# Designing a nanobody against a nuclear transport factor 2 family protein

The target is a nuclear transport factor 2 family protein from a Chloroflexota bacterium: MKRSATDEESIRGVATAYLESWLDGDGERMRGALHPDLAKRGLDYADGRPSGVHHLTADYMGRSAAKGPRPQFARTCEVTVLDIADNIASVKVMSEPFVDYLHLAKLEGRWSIVNVLYEDREPAN

The starting nanobody, numbered sequentially rather than by an antibody scheme, is: DVQLVESGGGLVQPGGSLRLSCAASESIASLNNMAWYRQGPGEQRELVAVIFRYGNSKYADSVKGRFTISRDNAKNMVYLLMSNLRPEDTAVYYCNRIGLDPWGQGTQVTVSS

Computed backbone of the complex, before any changes:
């Protein structure tokens, strides 16, 4: 199935809003990128190894972004759309501190993030 | 679960120095990118300094050249050395992973003559 150019641009816009809102301290923009039922998980580590996951909600992400901007991080990020089906998509966002894998859904004509899995990024040498 | 306890705050005169400590219940140096945050009266929380697990660091412009973040893996400690303190550095300071909000009570720093 061929992807709509409008869908891909909307998906990239949502992924970009997700990162930029966190960097800018913009809680409303963060919530606008997320489905209310977001399931976000990140890795926890012990003894140099992944040992568990923590999870975060859309409400947490909105409140966390709203607490203040984070200007020490570079604003550049790499958004890679991995695949687009009719009403769901998979996207990788690589920022300075994180690698995020996103699942987006189109509901009532709007794309939003419904799942995230992320970890701290190990910078290149 | 990892628990983080901030300490080392206090009252200091402008131009003074303090070293804040963040004690972890488990090793944090081999696993995680860590940060210090601060929140002054009536202000938004500011991410002040970051130390990546390989040792590189980044700072908010407001503290560059005055603050140094470091870690001691053997003691499960993260530090923030604050020099040339100014009244605008007055805040509660917190440590945590950069992807998470601080949870602890923090440690108060007050810069006043």
């Amino acid at each position: 199935m061929k992807r709509s150019a409008t869908d891909e641009e909307s998906i990239r816009g949502v992924a970009t809003a997700y990162l930029e809102s966190w960097l800018d301290g913009d809680g409303e923009r963060m919530r606008g990128a997320l489905h209310p039922d977001l399931a976000k998980r990140g890795l926890d580590y012990a003894d140099g190894r992944p040992s568990g996951v923590h999870h975060l909600t859309a409400d947490y992400m909105g409140r966390s972004a709203a607490k203040g901007p984070r200007p020490q991080f570079a604003r550049t990020c790499e958004v890679t759309v991995l695949d687009i089906a009719d009403n769901i998509a998979s996207v990788k966002v690589m920022s300075e501190p994180f690698v995020d894998y996103l699942h987006l859904a189109k509901l009532e004509g709007r794309w939003s993030i419904v799942n995230v899995l992320y970890e701290d990024r190990e910078p290149a040498n | 679960d990892v628990q983080l306890v901030e300490s080392g705050g206090g009252l200091v005169q402008p131009g003074g120095s303090l070293r804040l400590s963040c004690a972890a219940s488990e090793s944090i140096a081999s696993l995680n990118n860590m940060a210090w945050y601060r929140q002054g009266p009536g202000e938004q929380r500011e991410l002040v300094a970051v130390i990546f697990r390989y040792g590189n660091s980044k700072y908010a412009d407001s503290v560059k050249g005055r603050f140094t973040i470091s870690r001691d893996n053997a003691k499960n400690m993260v530090y923030l050395l604050m020099s040339n303190l100014r009244p605008e550095d007055t805040a509660v300071y917190y440590c945590n992973r950069i992807g998470l909000d601080p949870w602890g009570q923090g440690t108060q720093v007050t810069v006043s003559s």

All structures and outcomes here are computed by a prediction model, not measured, and real binding may differ.

1. Give a verdict on N32K: is predicted binding tighter, looser, or the same? Tighter. The binder's Asn32, in CDR1, only grazes target Tyr45 and Asp120. Lysine packs against both, forms a salt bridge with Asp120 and hydrogen-bonds to the backbone of target Leu43. A long, positive side chain probably suits this acidic stretch of strands. The variant becomes the working design.

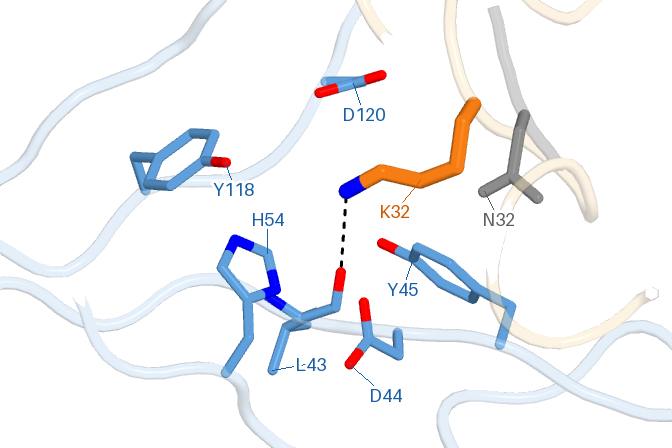
N32K beside target Leu43, Asp44, Tyr45 and Asp120, with the old side chain gray, the new one orange and target residues blue. These views use one predicted model apiece and draw its polar contacts as dashes; the text goes by what most predictions agree on, which may be fewer bonds.

2. Is Y54K a predicted upgrade? No, a large downgrade. In CDR2, the binder's Tyr54 lies against target Glu122 and bonds to it through the backbone. Lysine keeps the packing but loses that hydrogen bond and makes no salt bridge, while binder Arg53 and Gly55 also lose contacts. Opposite charges evidently are not enough, and tyrosine stays.

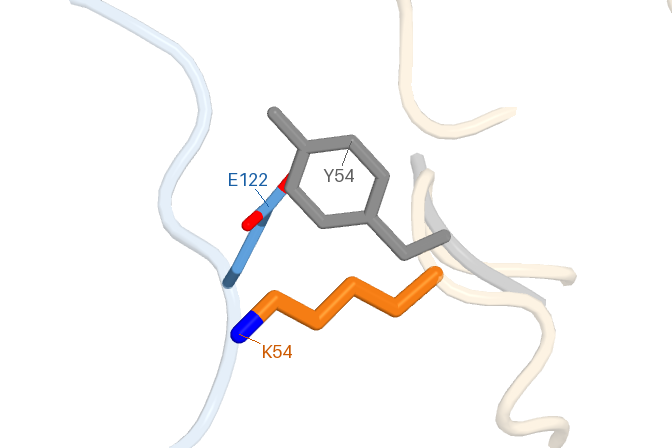
Y54K next to target Glu122.

3. Are L31F, Y59F and G99R together expected to enhance or reduce affinity? They are expected to reduce it. Binder Phe31 keeps leucine's contact with target Tyr45 but not Gly48, and position 59 still only brushes target Gln72. In CDR3, Arg99 gives up glycine's backbone bond to target Ser64 and reaches among target Trp22, Leu56, Met61, Phe98 and Tyr118. Putting a charge in that largely hydrophobic spot, near the target's positive Lys40, may be costly. None of the three is kept.

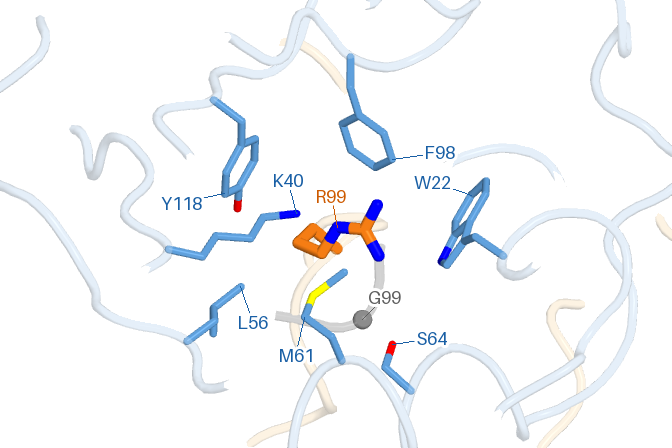
G99R near target Trp22, Lys40, Ser64, Phe98 and Tyr118, with the old binder laid onto the new pose.

4. Do Y54K, G55F and N56Y make modelled binding tighter, looser, or no different? Much looser. The binder's original three residues each make a backbone hydrogen bond to target Glu122, and all three bonds vanish. Phe55 finds no lasting partner, and Tyr56 trades asparagine's bonds to target Glu122 and Asn125 for packing on Pro123. Since Y54K is harmful alone, the cost of the other two is unclear. The working design stands.

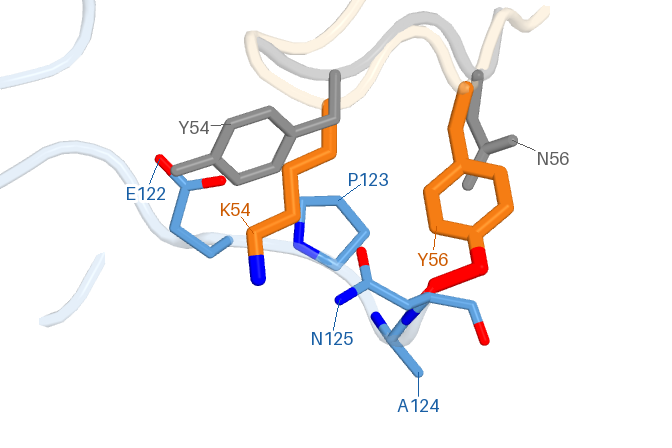
N56Y and Y54K beside target Glu122, Pro123 and Asn125.

5. Does pairing S27T with F52I give a predicted upgrade? No, a steep downgrade, and the model cannot place the binder reliably. Binder Ser27 was peripheral, whereas Phe52 lay against target Phe73, Pro97, Glu122 and Pro123. Losing a flat ring that spans an aromatic residue and two prolines is the likelier cause, though it is not tested alone. Both changes are dropped.

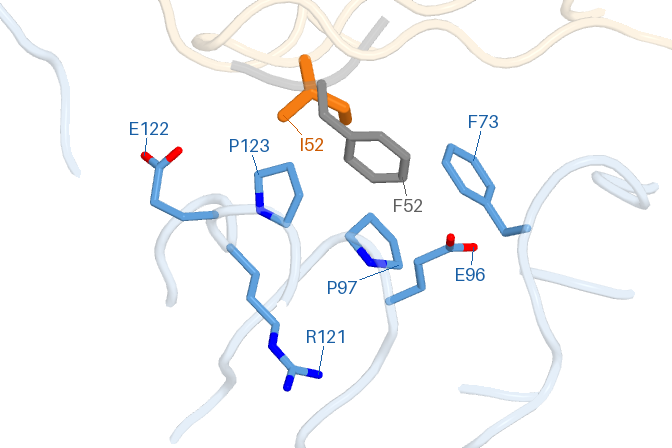
F52I among target Phe73, Pro97, Glu122 and Pro123.

6. Is N56T expected to be affinity-enhancing or affinity-reducing? Strongly reducing, in the prediction. Threonine keeps the binder's hydrogen bonds and packing with target Glu122 but loses asparagine's bond to target Asn125. The shorter side chain may cover this loop less well, although so small a difference hardly explains so large a drop. Asparagine remains.

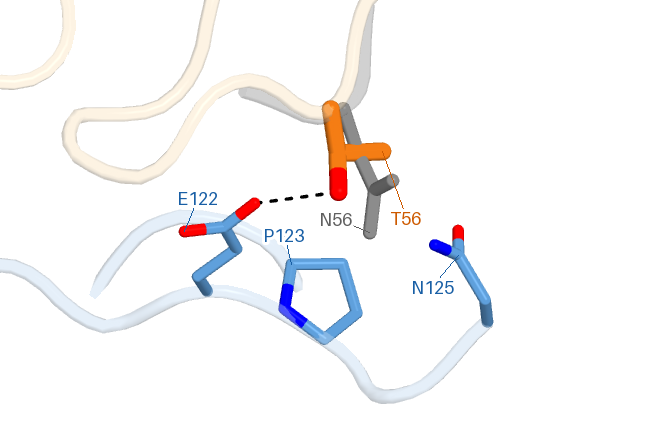
N56T beside target Glu122, Pro123 and Asn125.

7. What is the verdict on S30M, N33R and Y59H: tighter, looser, or the same? Predicted to be far looser, with no dependable bound arrangement. Binder Ser30 rested on target Tyr45, and Tyr59 contributed little contact. Binder Asn33 hydrogen-bonded to target Asp120 and the backbones of Pro97 and Arg121, a network that arginine may be too long to fit. The trio is set aside.

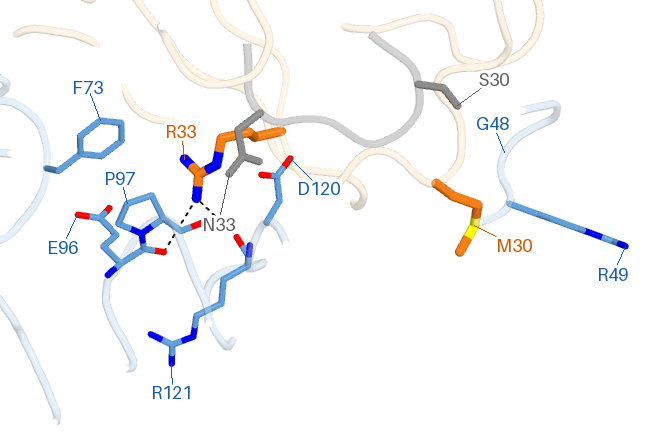
N33R and S30M with target Gly48, Pro97, Asp120 and Arg121.

8. Is R53K with Y59D an upgrade in the model? Yes, an upgrade. Like arginine, binder Lys53 bonds to the backbone of target Asp120 and packs against Asp120 and Arg121, while Asp59 remains at the fringe by target Gln72. The gains appear in CDR3, where binder Arg97 forms a salt bridge with target Asp120 and binder Ile98 a backbone bond to target Arg70. The benefit may therefore be indirect, and neither change can claim it alone. Both enter the working design.

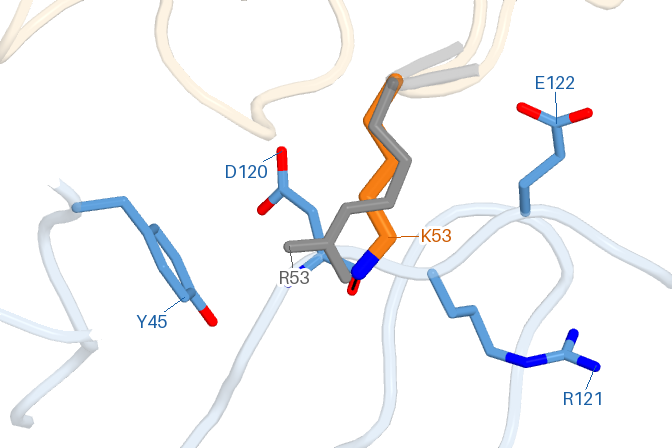
R53K beside target Tyr45, Asp120, Arg121 and Glu122.

9. Should F52Y, Y54F and G99P be expected to raise or lower affinity? They are expected to lower it sharply. Binder Tyr52 adds a hydrogen bond to target Glu96, Phe54 keeps its contacts with target Glu122, and Pro99 adds packing on target Trp22, Phe98 and Tyr118. Yet the whole binder shifts, and its Glu26 leaves target Ala46 and Asp47. Local gains can evidently accompany a poorer overall fit, and none of these changes carries forward.

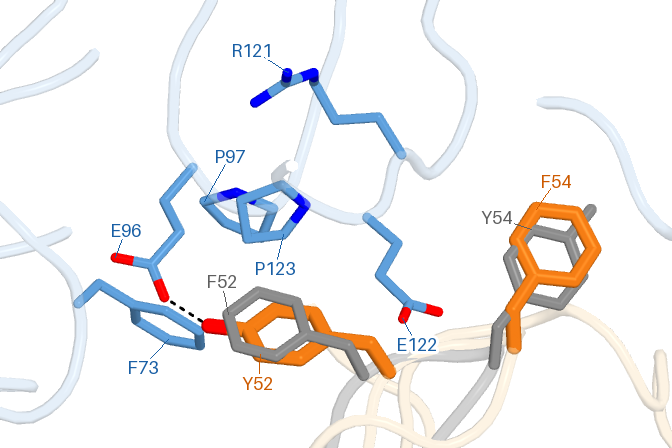
F52Y and Y54F near target Phe73, Glu96, Pro97 and Glu122.

10. Judge L31V, K58S and D101R: is computed binding tighter, looser, or unchanged? Much looser, and no convincing complex emerges. Valine shortens a binder side chain that lay on target Tyr45 and Gly48. Serine cannot replace Lys58's salt bridge with target Glu96, and D101R reverses the charge that paired with target Arg63. Any of these could matter, and all are discarded.

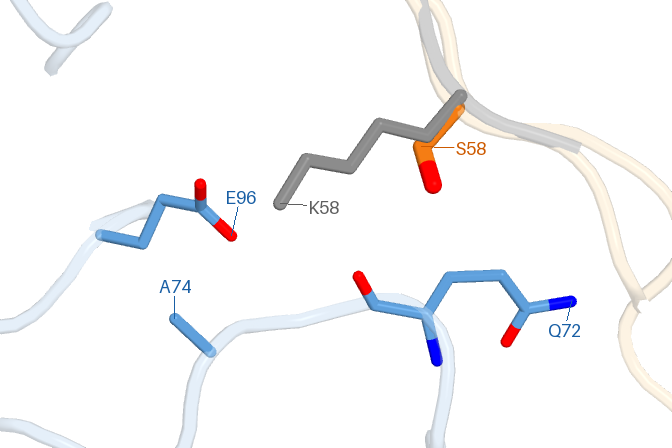
K58S near target Gln72 and Glu96, with the variant laid onto the earlier design's pose.

11. Does Y54A count as a predicted upgrade? No, a major downgrade that leaves the binder's placement uncertain. Alanine removes the ring that lay against target Glu122. It could in principle still make the backbone hydrogen bond, which suggests that the side chain itself helps seat CDR2. Binder Tyr54 is retained.

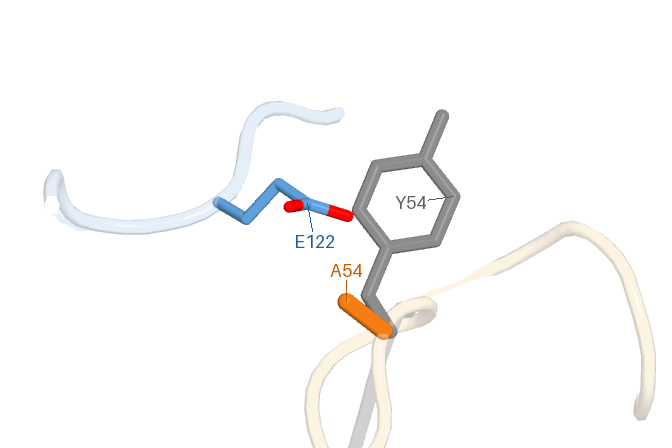
Y54A next to target Glu122.

12. Is the expected effect of G55T to enhance affinity or reduce it? To reduce it. Threonine preserves the binder's backbone bond to target Glu122. Some contacts appear elsewhere, but binder Leu47 and Ile98 lose theirs with target Arg70. Glycine can adopt backbone angles that a branched residue resists, so threonine may subtly reshape the loop. Glycine stays.

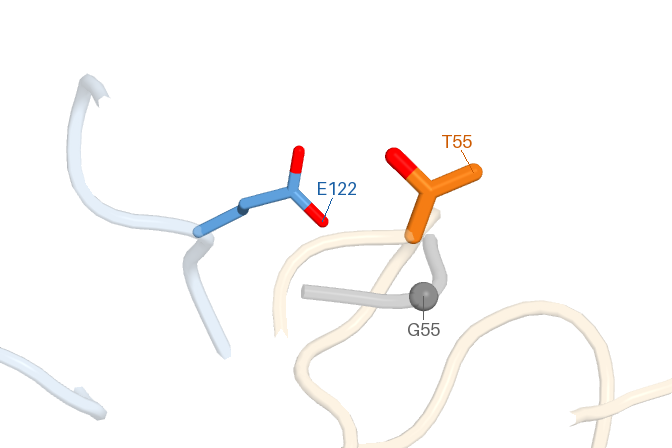
G55T next to target Glu122.

13. With S30E, K32L and Y54L, is predicted binding tighter, looser, or the same? Looser. Binder Glu30 loses serine's contact with target Tyr45, while Leu54 keeps tyrosine's contacts with target Glu122. Leu32 still touches Tyr45 but cannot make the salt bridge that Lys32 has by now formed with target Asp44. Binder Arg97 also loses its bridge to target Asp120. Making CDR1 less positive beside these acids plausibly contributes, and the working design is unchanged.

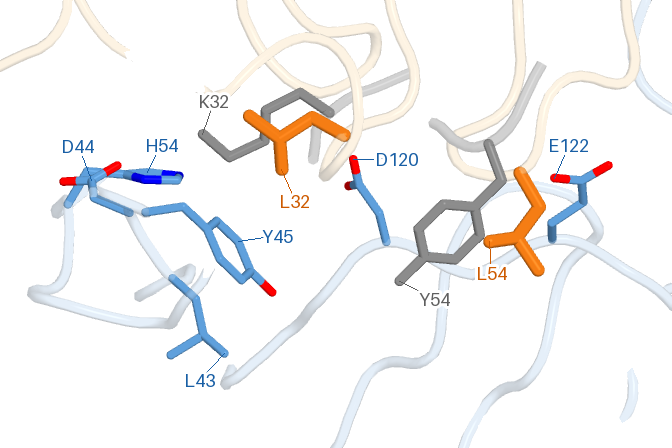
K32L and Y54L with target Asp44, Tyr45, Asp120 and Glu122.

14. Do F52L, Y54R and R97I add up to a modelled upgrade? No, a severe downgrade, without a trustworthy binding position. The binder gives up two rings that packed on the target's Glu122 loop, along with Arg97's hydrogen bond to target Tyr118 and salt bridge to Asp120. The three effects cannot be separated, and the variant goes no further.

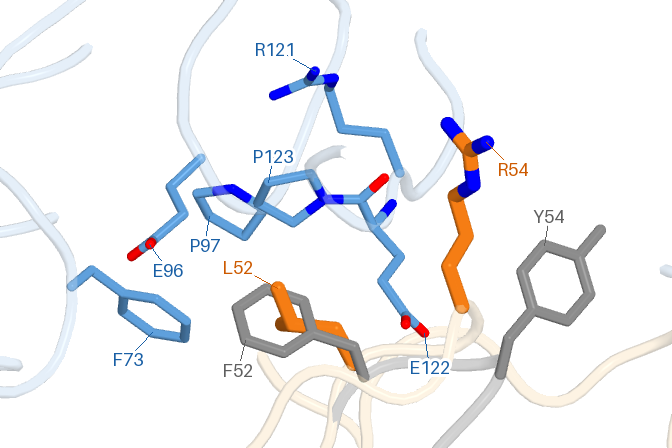
F52L and Y54R near target Phe73, Pro97 and Glu122, with the variant laid onto the earlier design's pose.

15. Are Y54R and R97W expected to be affinity-enhancing or affinity-reducing? The expectation is a large reduction. Binder Arg54 keeps the contacts with target Glu122 but, like lysine earlier, forms no salt bridge. Trp97 makes no stable contact in place of arginine's bonds to target Tyr118 and Asp120. That polar site probably prefers a charged partner, though either change may contribute. Neither is adopted.

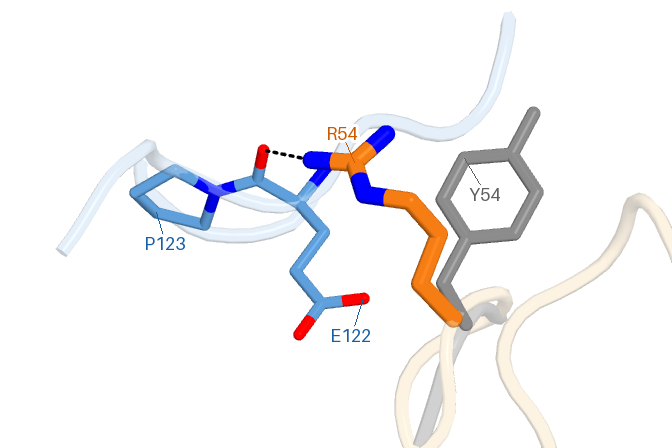
Y54R beside target Glu122 and Pro123.

16. Give a verdict on Y54W: tighter, looser, or the same in the model? Far looser, and the binder no longer docks with any certainty. Tryptophan is aromatic like the tyrosine that lay on target Glu122, but it is bulkier and lacks the hydroxyl. Taken with the alanine and lysine variants, this suggests a need for tyrosine's particular shape and chemistry. Tyrosine stays.

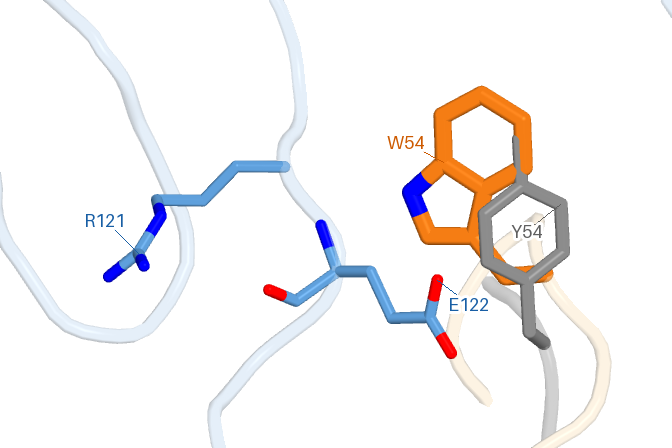
Y54W beside target Arg121 and Glu122.

17. Is the combination of N33H, N56I and K58R a predicted upgrade? Yes, an upgrade. Binder His33 keeps asparagine's hydrogen bonds and adds packing on target Pro97 and Arg121. Ile56 replaces a side-chain bond to target Glu122 with a backbone one and extends its packing to Pro123 and Asn125. Arg58 keeps the salt bridge with target Glu96, though not the bond to Gln72. Broader packing with most polar links preserved probably explains the shared gain. All three join the working design.

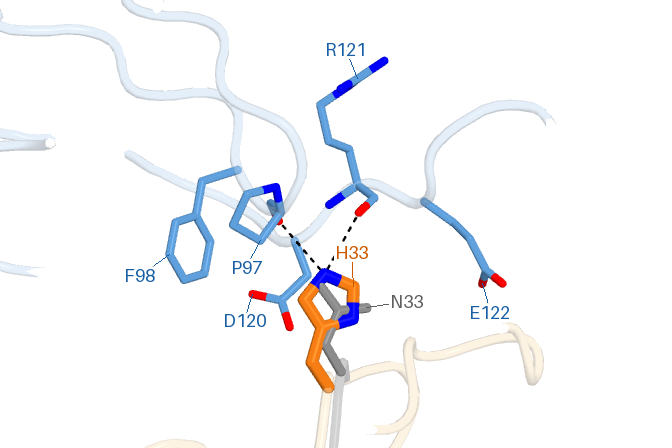
N33H among target Pro97, Phe98, Asp120 and Arg121.

18. Is K53S expected to strengthen or weaken affinity? It is expected to weaken it greatly, and the model settles on no clear complex. Binder Lys53 packed on target Asp120 and bonded to its backbone, as arginine did before it. Serine probably lacks the reach for this, and it also removes a positive charge near an acidic residue. Lysine is kept.

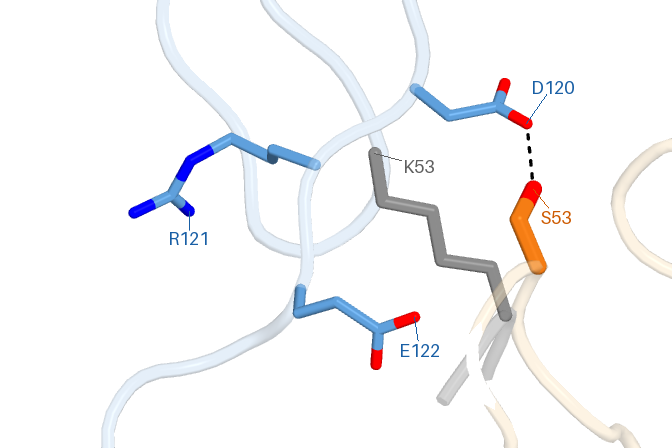
K53S beside target Asp120, Arg121 and Glu122.

19. Does G99D leave predicted binding tighter, looser, or the same? Much looser. Aspartate gains a hydrogen bond to target Tyr118 but loses glycine's backbone bond to target Ser64. Meanwhile binder Arg97 loses its links to both Tyr118 and target Asp120. The new acid may compete with that arginine and sit poorly near Asp120. Glycine remains.

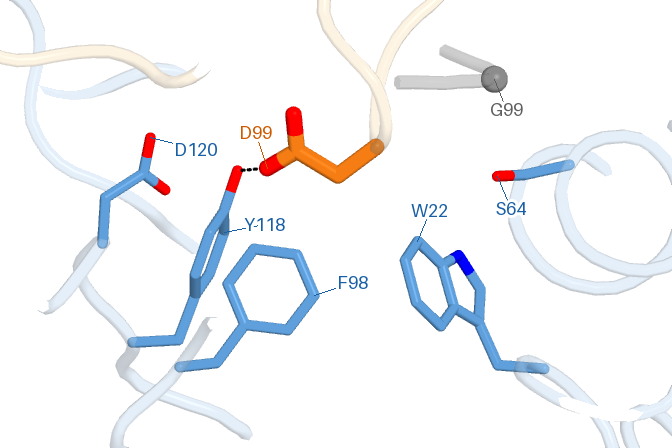
G99D near target Trp22, Ser64, Tyr118 and Asp120, with the old binder laid onto the new pose.

The best design is variant 17, which carries N32K, N33H, R53K, N56I, K58R and Y59D and is predicted to bind far better than the start: DVQLVESGGGLVQPGGSLRLSCAASESIASLKHMAWYRQGPGEQRELVAVIFKYGISRDADSVKGRFTISRDNAKNMVYLLMSNLRPEDTAVYYCNRIGLDPWGQGTQVTVSS

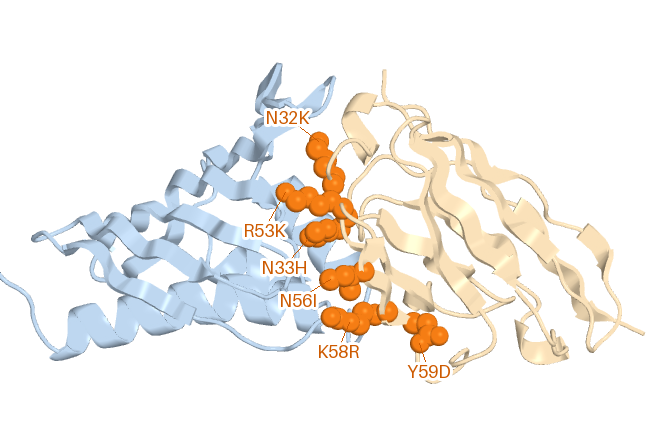
The final complex, with the target pale blue, the binder pale orange and side chains that differ from the start as orange spheres.

The predictions favor long, positive binder side chains facing the target's acids: Lys32 by Asp44, Lys53 and Arg97 by Asp120, and arginine or lysine at 58 by Glu96. On the helical side the charges are reversed, with binder Asp101 meeting target Arg63.

They also favor a close fit of CDR2 along the target's Glu122 loop. Binder Phe52 spans target Phe73, Pro97 and Pro123, while Tyr54, Gly55 and Ile56 hold Glu122 through their backbones. Nearby, binder His33 combines hydrogen bonding with packing. The evidence for Tyr54, Gly55, Lys32 and Lys53 includes single changes, whereas the other preferences here rest on contacts and combined changes.

The predictions argue against replacing binder Tyr54, shortening position 53, putting threonine at 55 or 56, or placing an acid at 99, where no variant improves on glycine. Added contacts are not enough if the existing hydrogen bonds and salt bridges give way.